Glucose-inhibited division protein B from Actinomycetes is the target, represented by a sequence that may cover only one domain. The binding site is a largely hydrophobic surface of helices, strands and loops, bordered by arginines and aspartates.

Target: MSGAKVADIGSGAGLPGIVVALARPELKVSLIEPLQRRVEFLYEVIEALKLENVEVIRAKAESVKGSYNFVLARAVAPLPRLIESTWHLIAPGGSLLAIKGESAAQEMARTNLKKFKSHQLHEINLDDLPTGRIIEAVKAG

The starting minibinder has 80 residues and four helices: MKLSKEVKLAIAAVVLLVFAEINESPPDAKVIVKKIAKYLGEDPEEAVERFDKVVNDEKVKKYLKLKAEFEVEEYLEAMQ

Predicted starting complex, target first:
């Protein structure tokens, strides 16, 4: 799907958003980060790498106006807070993809996910690496 | 609509790179990409080929160096 829009919530120093942008030049990636010093670093990266598919939005997620096919978040707020702050950013038929640690299954069990059309925990066990956990939650179309 | 095959593979590759950063480098990124592809129900050989074609290794290495320098500076200032 060419031109899909991706938001990286609380991008920090640019993970995972910068790597997504490098790996998939056809995606439009917005790095959402409230801290000015981190935003300045992100602009430095964009210039140094000549990225043409990345923009930076200095803001907290709850104040951003936009609609995204994929909303990515890594190691941020508990799941209920993450959903509250990002719901408006998820386009109809779009997805929230939350990268979580060991608490992922417990967070999902405690969280009311009924407003999503579907949700799934992906647990990825690779030799010599910590288990990767991604919560996928799909907004109805 | 649905998450496309290519986007799923790109996101999986990003997750692997994040975990590899914690350990400073993965043992074999191609093996990891193949395992992720199998988990997603995708062709593992096709996944590796796409990963190699779209990931510019020199730009990724440059980004990781810039990021490491920035994070050290940010950490040191937080300790003051």
């Amino acid at each position: 799907m060419s031109g899909a829009k991706v938001a990286d919530i609380g991008s920090g120093a640019g993970l995972p958003g910068i790597v997504v942008a490098l790996a998939r030049p056809e995606l439009k990636v917005s790095l959402i980060e409230p801290l000015q010093r981190r935003v300045e670093f992100l602009y430095e990266v964009i210039e140094a790498l000549k990225l043409e598919n990345v923009e930076v939005i200095r803001a907290k997620a709850e104040s951003v106006k936009g609609s995204y096919n994929f909303v990515l978040a890594r190691a941020v707020a508990p799941l209920p807070r993450l959903i509250e702050s990002t719901w408006h950013l998820i386009a109809p038929g779009g997805s929230l993809l939350a990268i979580k640690g060991e608490s992922a299954a417990q967070e999902m069990a405690r969280t009311n996910l009924k407003k999503f059309k579907s949700h799934q925990l992906h647990e990825i066990n690779l030799d010599d690496l910590p288990t990767g956990r991604i919560i996928e939650a799909v907004k109805a179309g | 609509m649905k998450l496309s095959k290519e986007v799923k593979l790109a996101i999986a590759a990003v997750v692997l790179l994040v975990f590899a950063e914690i350990n400073e480098s993965p043992p074999d990124a191609k093996v990891i990409v193949k395992k992720i592809a199998k988990y997603l129900g995708e062709d593992p050989e096709e996944a590796v080929e796409r990963f190699d074609k779209v990931v510019n290794d020199e730009k990724v290495k440059k980004y990781l160096k810039l990021k490491a320098e920035f994070e050290v500076e940010e950490y040191l200032e937080a300790m003051q």

Every structure and binding outcome here comes from computation, not measurement. Residues belong to the binder unless assigned to the target.

## Variant 1: positions 59, 66 and 77

Introducing valine in place of Lys59, proline in place of Leu66 and leucine in place of Glu77 severely impairs predicted binding. In the starting design, these helix 4 residues respectively touch target Leu22 and Leu49, pack against target Phe41, and form a salt bridge with target Arg37. The variant cannot be placed reliably. Proline may disrupt the helix, but its effect is not isolated.

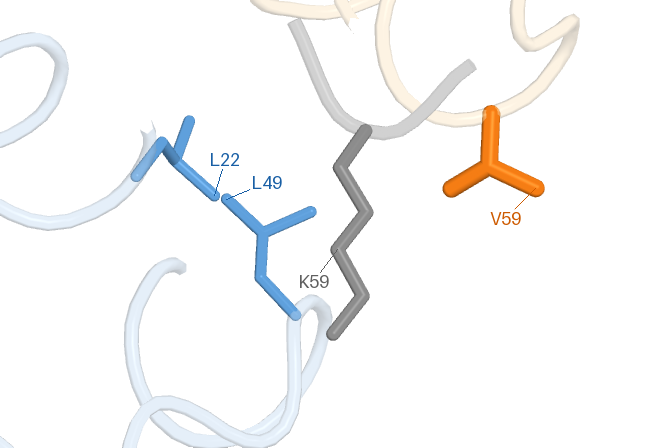
Valine in place of Lys59, overlaid on the earlier pose near target Leu22 and Leu49, with the old side chain gray, the new orange and target residues blue. Only one of the repeated predictions is pictured each time, with dashes for its possible hydrogen bonds; the text follows the consensus of the predictions, so the two can differ.

## Variant 2: position 70

Valine in place of Phe70 yields a much looser predicted binder. The helix 4 ring lies against target Ala13, Arg37, Arg38 and Phe41, and without it no dependable pose emerges. Valine is probably too small to span this patch.

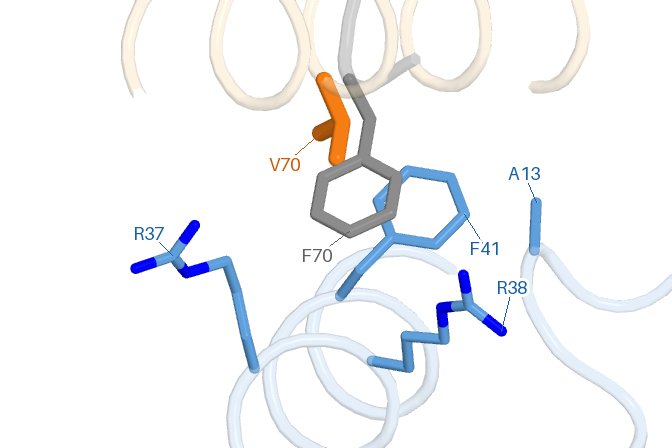
Valine in place of Phe70, with target Ala13, Arg37, Arg38 and Phe41.

## Variant 3: positions 17, 54 and 63

Alanine in place of Leu17, leucine in place of Val54 and phenylalanine in place of Tyr63 prove inconsequential for predicted binding. Ala17 leaves target Val19, while Leu54 stays on target Ala23. Phe63 gives up hydrogen bonds to the backbone of target residues 13–15 but retains the hydrophobic packing, and the pose shifts. The starting design remains the current lead.

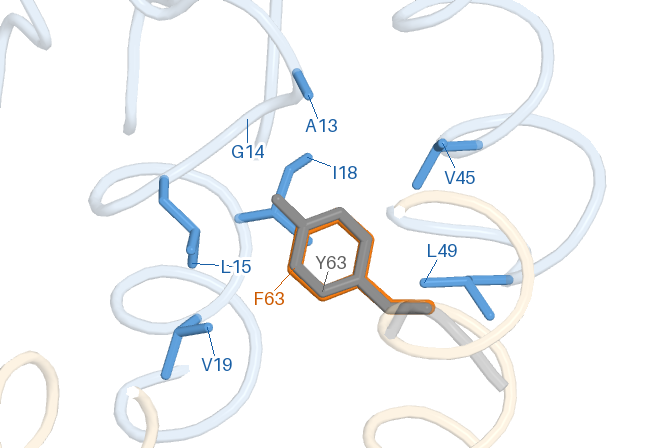
Phenylalanine in place of Tyr63, with target Gly14, Leu15, Ile18, Val19 and Val45.

## Variant 4: position 10

Judged against the current lead, leucine in place of Ala10 confers no clear change in predicted binding. This helix 1 position now reaches target Val20 and Ala23 as well as Arg24. However, Val14 leaves target Val20 and Tyr39 loses its hydrogen bond to target His122, perhaps cancelling the gain.

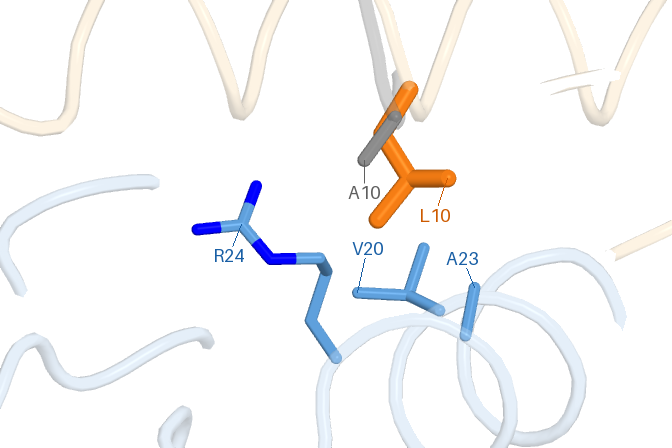
Leucine in place of Ala10, with target Val20, Ala23 and Arg24.

## Variant 5: positions 10, 14 and 60

Methionine in place of Ala10, isoleucine in place of Val14 and threonine in place of Val60 together give a predicted improvement, and become part of the current lead. The contacts do not explain it. Position 10 leaves target Arg24, Ile14 keeps target Pro16 and Val20 but loses Val19, and Thr60 only grazes target Leu22, against which valine packed.

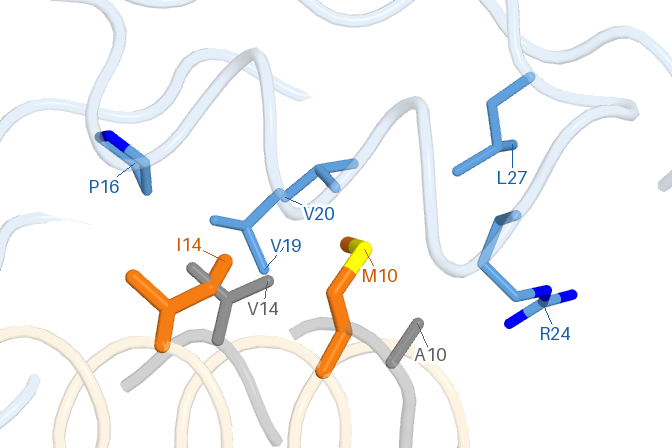
Isoleucine in place of Val14 and methionine in place of Ala10, near target Pro16, Val19, Val20 and Arg24.

## Variant 6: position 70

Introducing isoleucine in place of Phe70 is expected to lower binding. Isoleucine holds target Phe41 but misses target Ala13, Arg37 and Arg38. As with valine, a branched aliphatic group seems a poor substitute for a broad, flat ring.

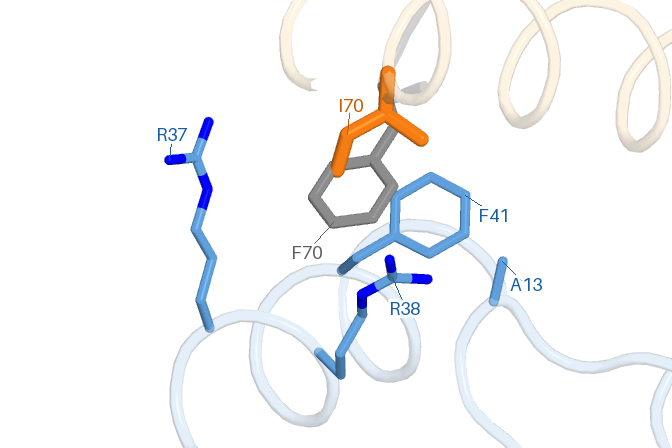
Isoleucine in place of Phe70, with target Ala13, Arg37, Arg38 and Phe41.

## Variant 7: position 6

Threonine in place of Glu6 has little effect on predicted binding and is not retained. The salt bridge from helix 1 to target Arg24 disappears with nothing replacing it. It apparently contributes little, as is common when water competes for the charges.

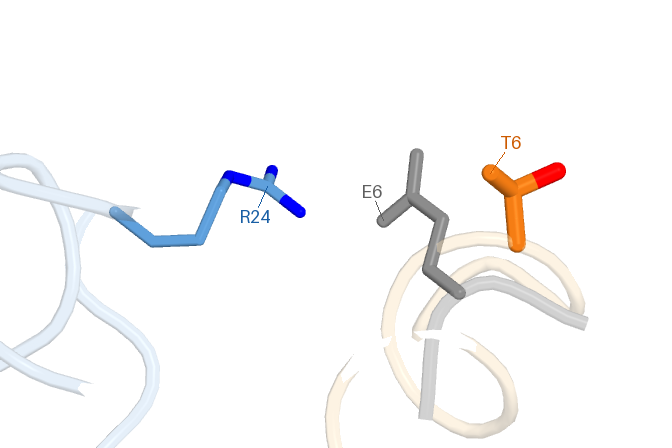
Threonine in place of Glu6, with target Arg24.

## Variant 8: position 13

Leucine in place of Ala13 yields a tighter predicted binder, now the current lead. Alanine made no lasting contact, and leucine merely brushes target Ala23. Elsewhere, Glu6 and Met10 gain packing against target Phe70, and Ile11 against target His122, so the benefit may come from a better seating of helix 1.

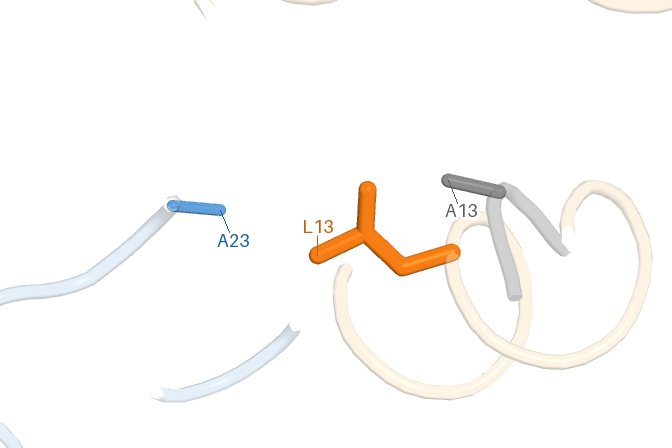
Leucine in place of Ala13, with target Ala23.

## Variant 9: positions 14, 21 and 70

Valine in place of Ile14, phenylalanine in place of Glu21 and methionine in place of Phe70 are jointly detrimental to predicted binding. In the current lead, Ile14 reaches target Pro16, Leu72, Ile99 and Ile134; valine keeps only the last. Phe21 loses target Leu15 and a salt bridge with target Arg74, while Met70 retains only target Arg38 and Phe41. Any of these losses could contribute.

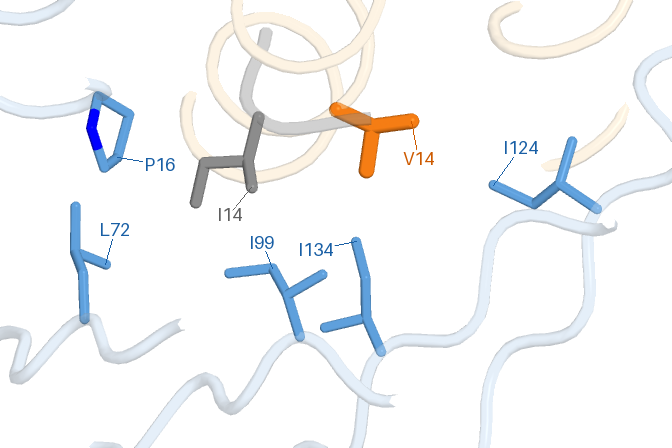
Valine in place of Ile14, with target Pro16, Leu72, Ile99 and Ile134.

## Variant 10: positions 9, 28, 54 and 63

Glutamate in place of Leu9, asparagine in place of Asp28, leucine in place of Val54 and phenylalanine in place of Tyr63 confer improved predicted binding, and all are carried forward. Glu9 replaces packing against target Arg24 with a salt bridge, while loop position 28 still makes no stable contact. Leu54, in helix 3, adds target Leu22. Phe63 trades a backbone hydrogen bond to target Ala13 for packing against target Gly14 and Leu15. The last two edits also appeared in the neutral variant 3, so the gain may depend on their companions or on the changed background.

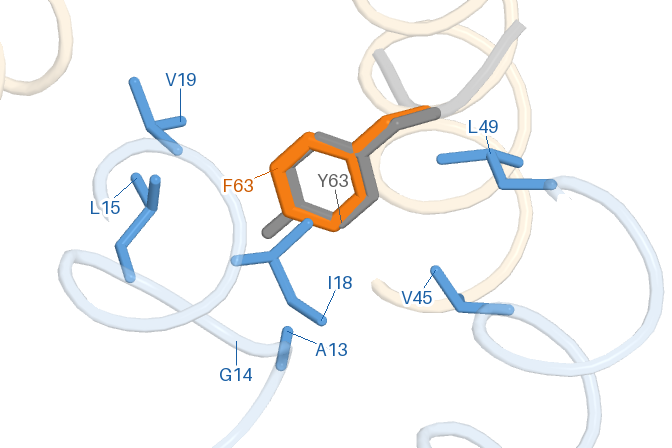
Phenylalanine in place of Tyr63, with target Ala13, Gly14, Leu15, Ile18, Val19 and Val45.

## Variant 11: positions 15, 17 and 18

Leucine in place of Val15, alanine in place of Leu17 and glutamine in place of Val18 bring a predicted improvement, giving a new current lead. Leu15 extends its packing from target Ile124 and Ile134 to Gly132. Ala17 keeps target Pro16 and Val19 but releases target Leu15, which Ala20 now touches. Gln18 leaves target Ile99 and skims the target loop around Leu129, while Asn28 gains a hydrogen bond to target Asp127. This redistribution of bulk may fit helix 1 more closely to the surface.

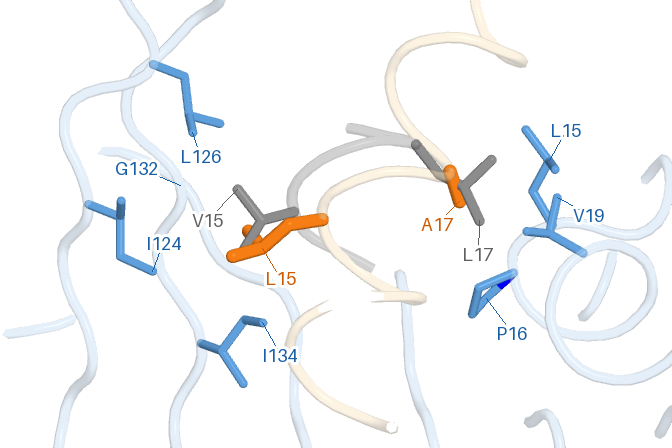
Leucine in place of Val15 and alanine in place of Leu17, near target Pro16, Val19, Ile124, Gly132 and Ile134.

## Variant 12: positions 13, 18, 20 and 28

Introducing alanine in place of Leu13, tyrosine in place of Gln18, leucine in place of Ala20 and aspartate in place of Asn28 is expected to weaken binding. Tyr18 reaches target Ile99, but Ala13 gives up firm packing against target Val20 and Ala23, and Leu20 loses target Leu15. Asp28 forfeits hydrogen bonds to target Asp127 and Asp128, whose like charges may repel it.

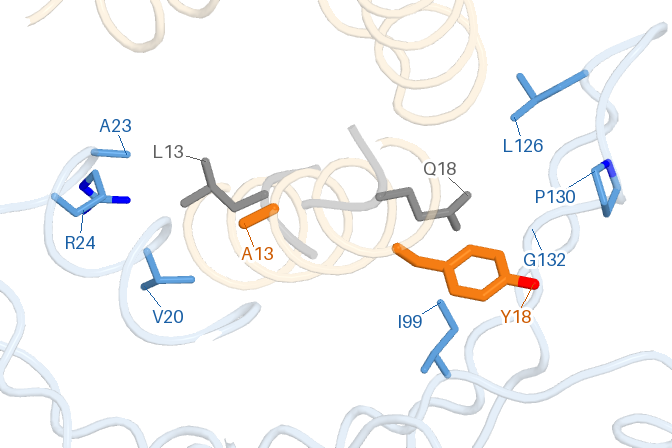
Alanine in place of Leu13 and tyrosine in place of Gln18, near target Val20, Ala23 and Ile99.

## Variant 13: positions 3, 17, 20 and 73

Alanine in place of Leu3, glycine in place of Ala17, valine in place of Ala20 and valine in place of Glu73 impair predicted binding. Ala3 leaves target His122, Gly17 loosens contact with target Pro16 and Val19, Val20 loses target Leu15, and Val73 cannot pair with target Arg37. Glycine may also destabilize helix 1, although no single cause is isolated.

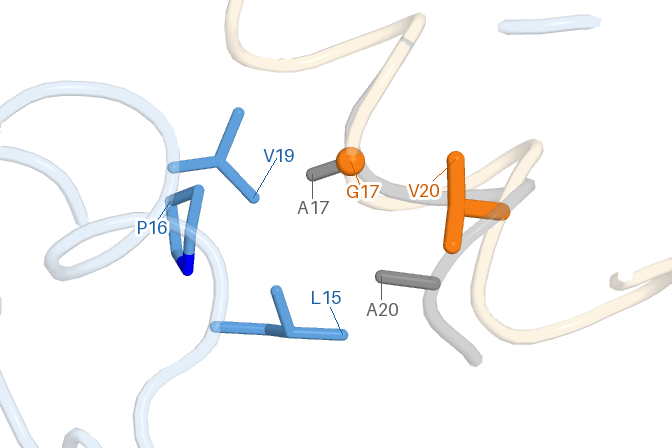
Glycine in place of Ala17 and valine in place of Ala20, with target Leu15, Pro16 and Val19.

## Variant 14: positions 39, 63 and 74

Leucine in place of Tyr39, leucine in place of Phe63 and tyrosine in place of Glu74 yield a far looser predicted binder. In helix 2, Leu39 keeps target Ile124 but loses both packing and hydrogen bonding with target His122. Leu63 no longer reaches target Leu22 or Val45. Tyr74 touches target Arg37 but sacrifices the salt bridge with target Arg38. Losses across several patches plausibly add up.

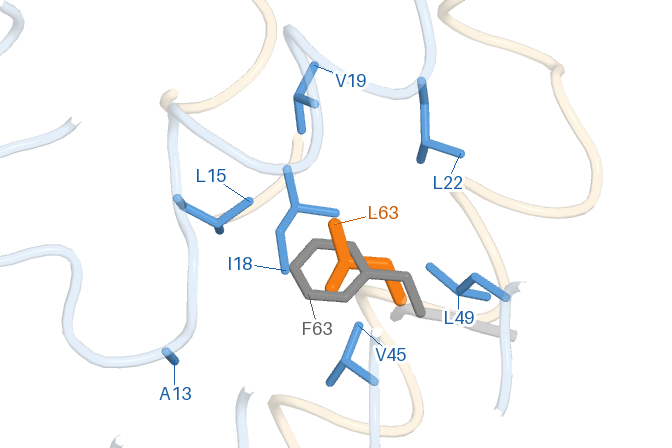
Leucine in place of Phe63, with target Leu15, Ile18, Leu22 and Val45.

## Variant 15: positions 21, 62 and 66

Phenylalanine in place of Glu21, aspartate in place of Lys62 and arginine in place of Leu66 are inconsequential for predicted binding and are not kept. Phe21 exchanges target Leu15 and Arg74 for target Val19. Asp62 still touches target Leu49, and Arg66 holds target Phe41 but not Val45. New packing by Gln18 and Phe19 may offset the losses.

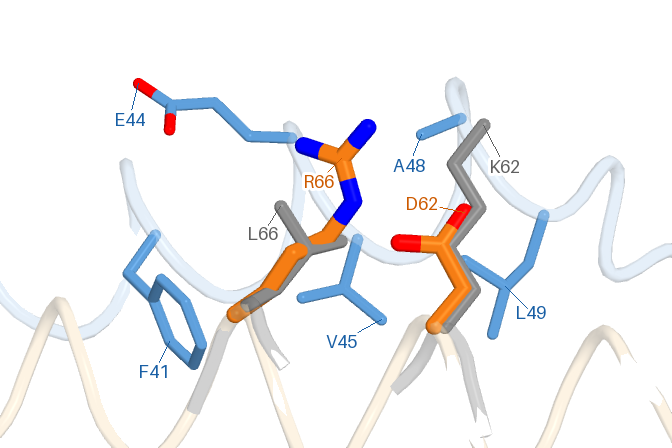
Arginine in place of Leu66 and aspartate in place of Lys62, near target Phe41, Val45 and Leu49.

## Variant 16: position 72

Judged against the current lead, lysine in place of Val72 leaves predicted binding about the same and is not adopted. Neither side chain at this helix 4 position engages the target consistently, which probably explains the indifference.

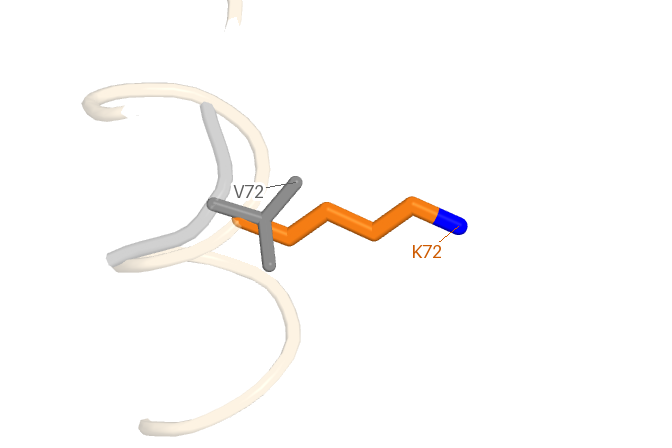
Lysine in place of Val72, with no target residue close enough to draw.

## What the target asks of a binder

The best design is variant 11, which carries the edits of variants 5, 8 and 10 as well as its own. It has a confidently modelled interface and far better predicted binding than the starting design.

Final sequence: MKLSKEVKEMIALILLAQFAEINESPPNAKVIVKKIAKYLGEDPEEAVERFDKLVNDEKTKKFLKLKAEFEVEEYLEAMQ

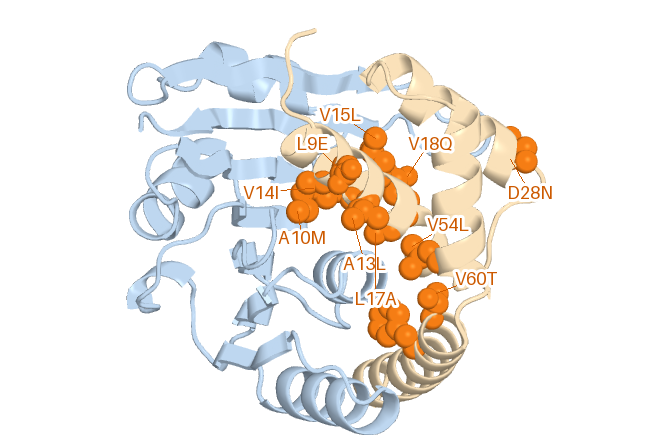
The final complex, with the target pale blue, the binder pale orange and side chains that differ from the start as orange spheres.

The predictions favor substantial hydrophobic side chains along helix 1. Met10, Ile11, Ile14 and Leu15 cover the target's strands around Leu72, Leu97, Ile99 and Ile134, while Leu13 lies against target Val20 and Ala23. Alanine appears to suit positions 17 and 20, close to target Leu15, Pro16 and Val19.

In helix 4, the best-supported preference is phenylalanine at position 70, against target Arg37, Arg38 and Phe41. Evidence from combined edits also favors an aromatic ring at 63, tyrosine at 39 beside target His122, and neutral asparagine at 28 near the target's aspartates. Glutamates at 9, 73, 74 and 77 complement target arginines, though none is tested alone. Positions 6 and 72 tolerate the substitutions tried.

Above all, the predictions discourage replacing Phe70 with an aliphatic residue. Less certainly, they argue against proline or glycine within the contacting helices, leucine at 39 and 63, and a negative charge facing target Asp127 and Asp128.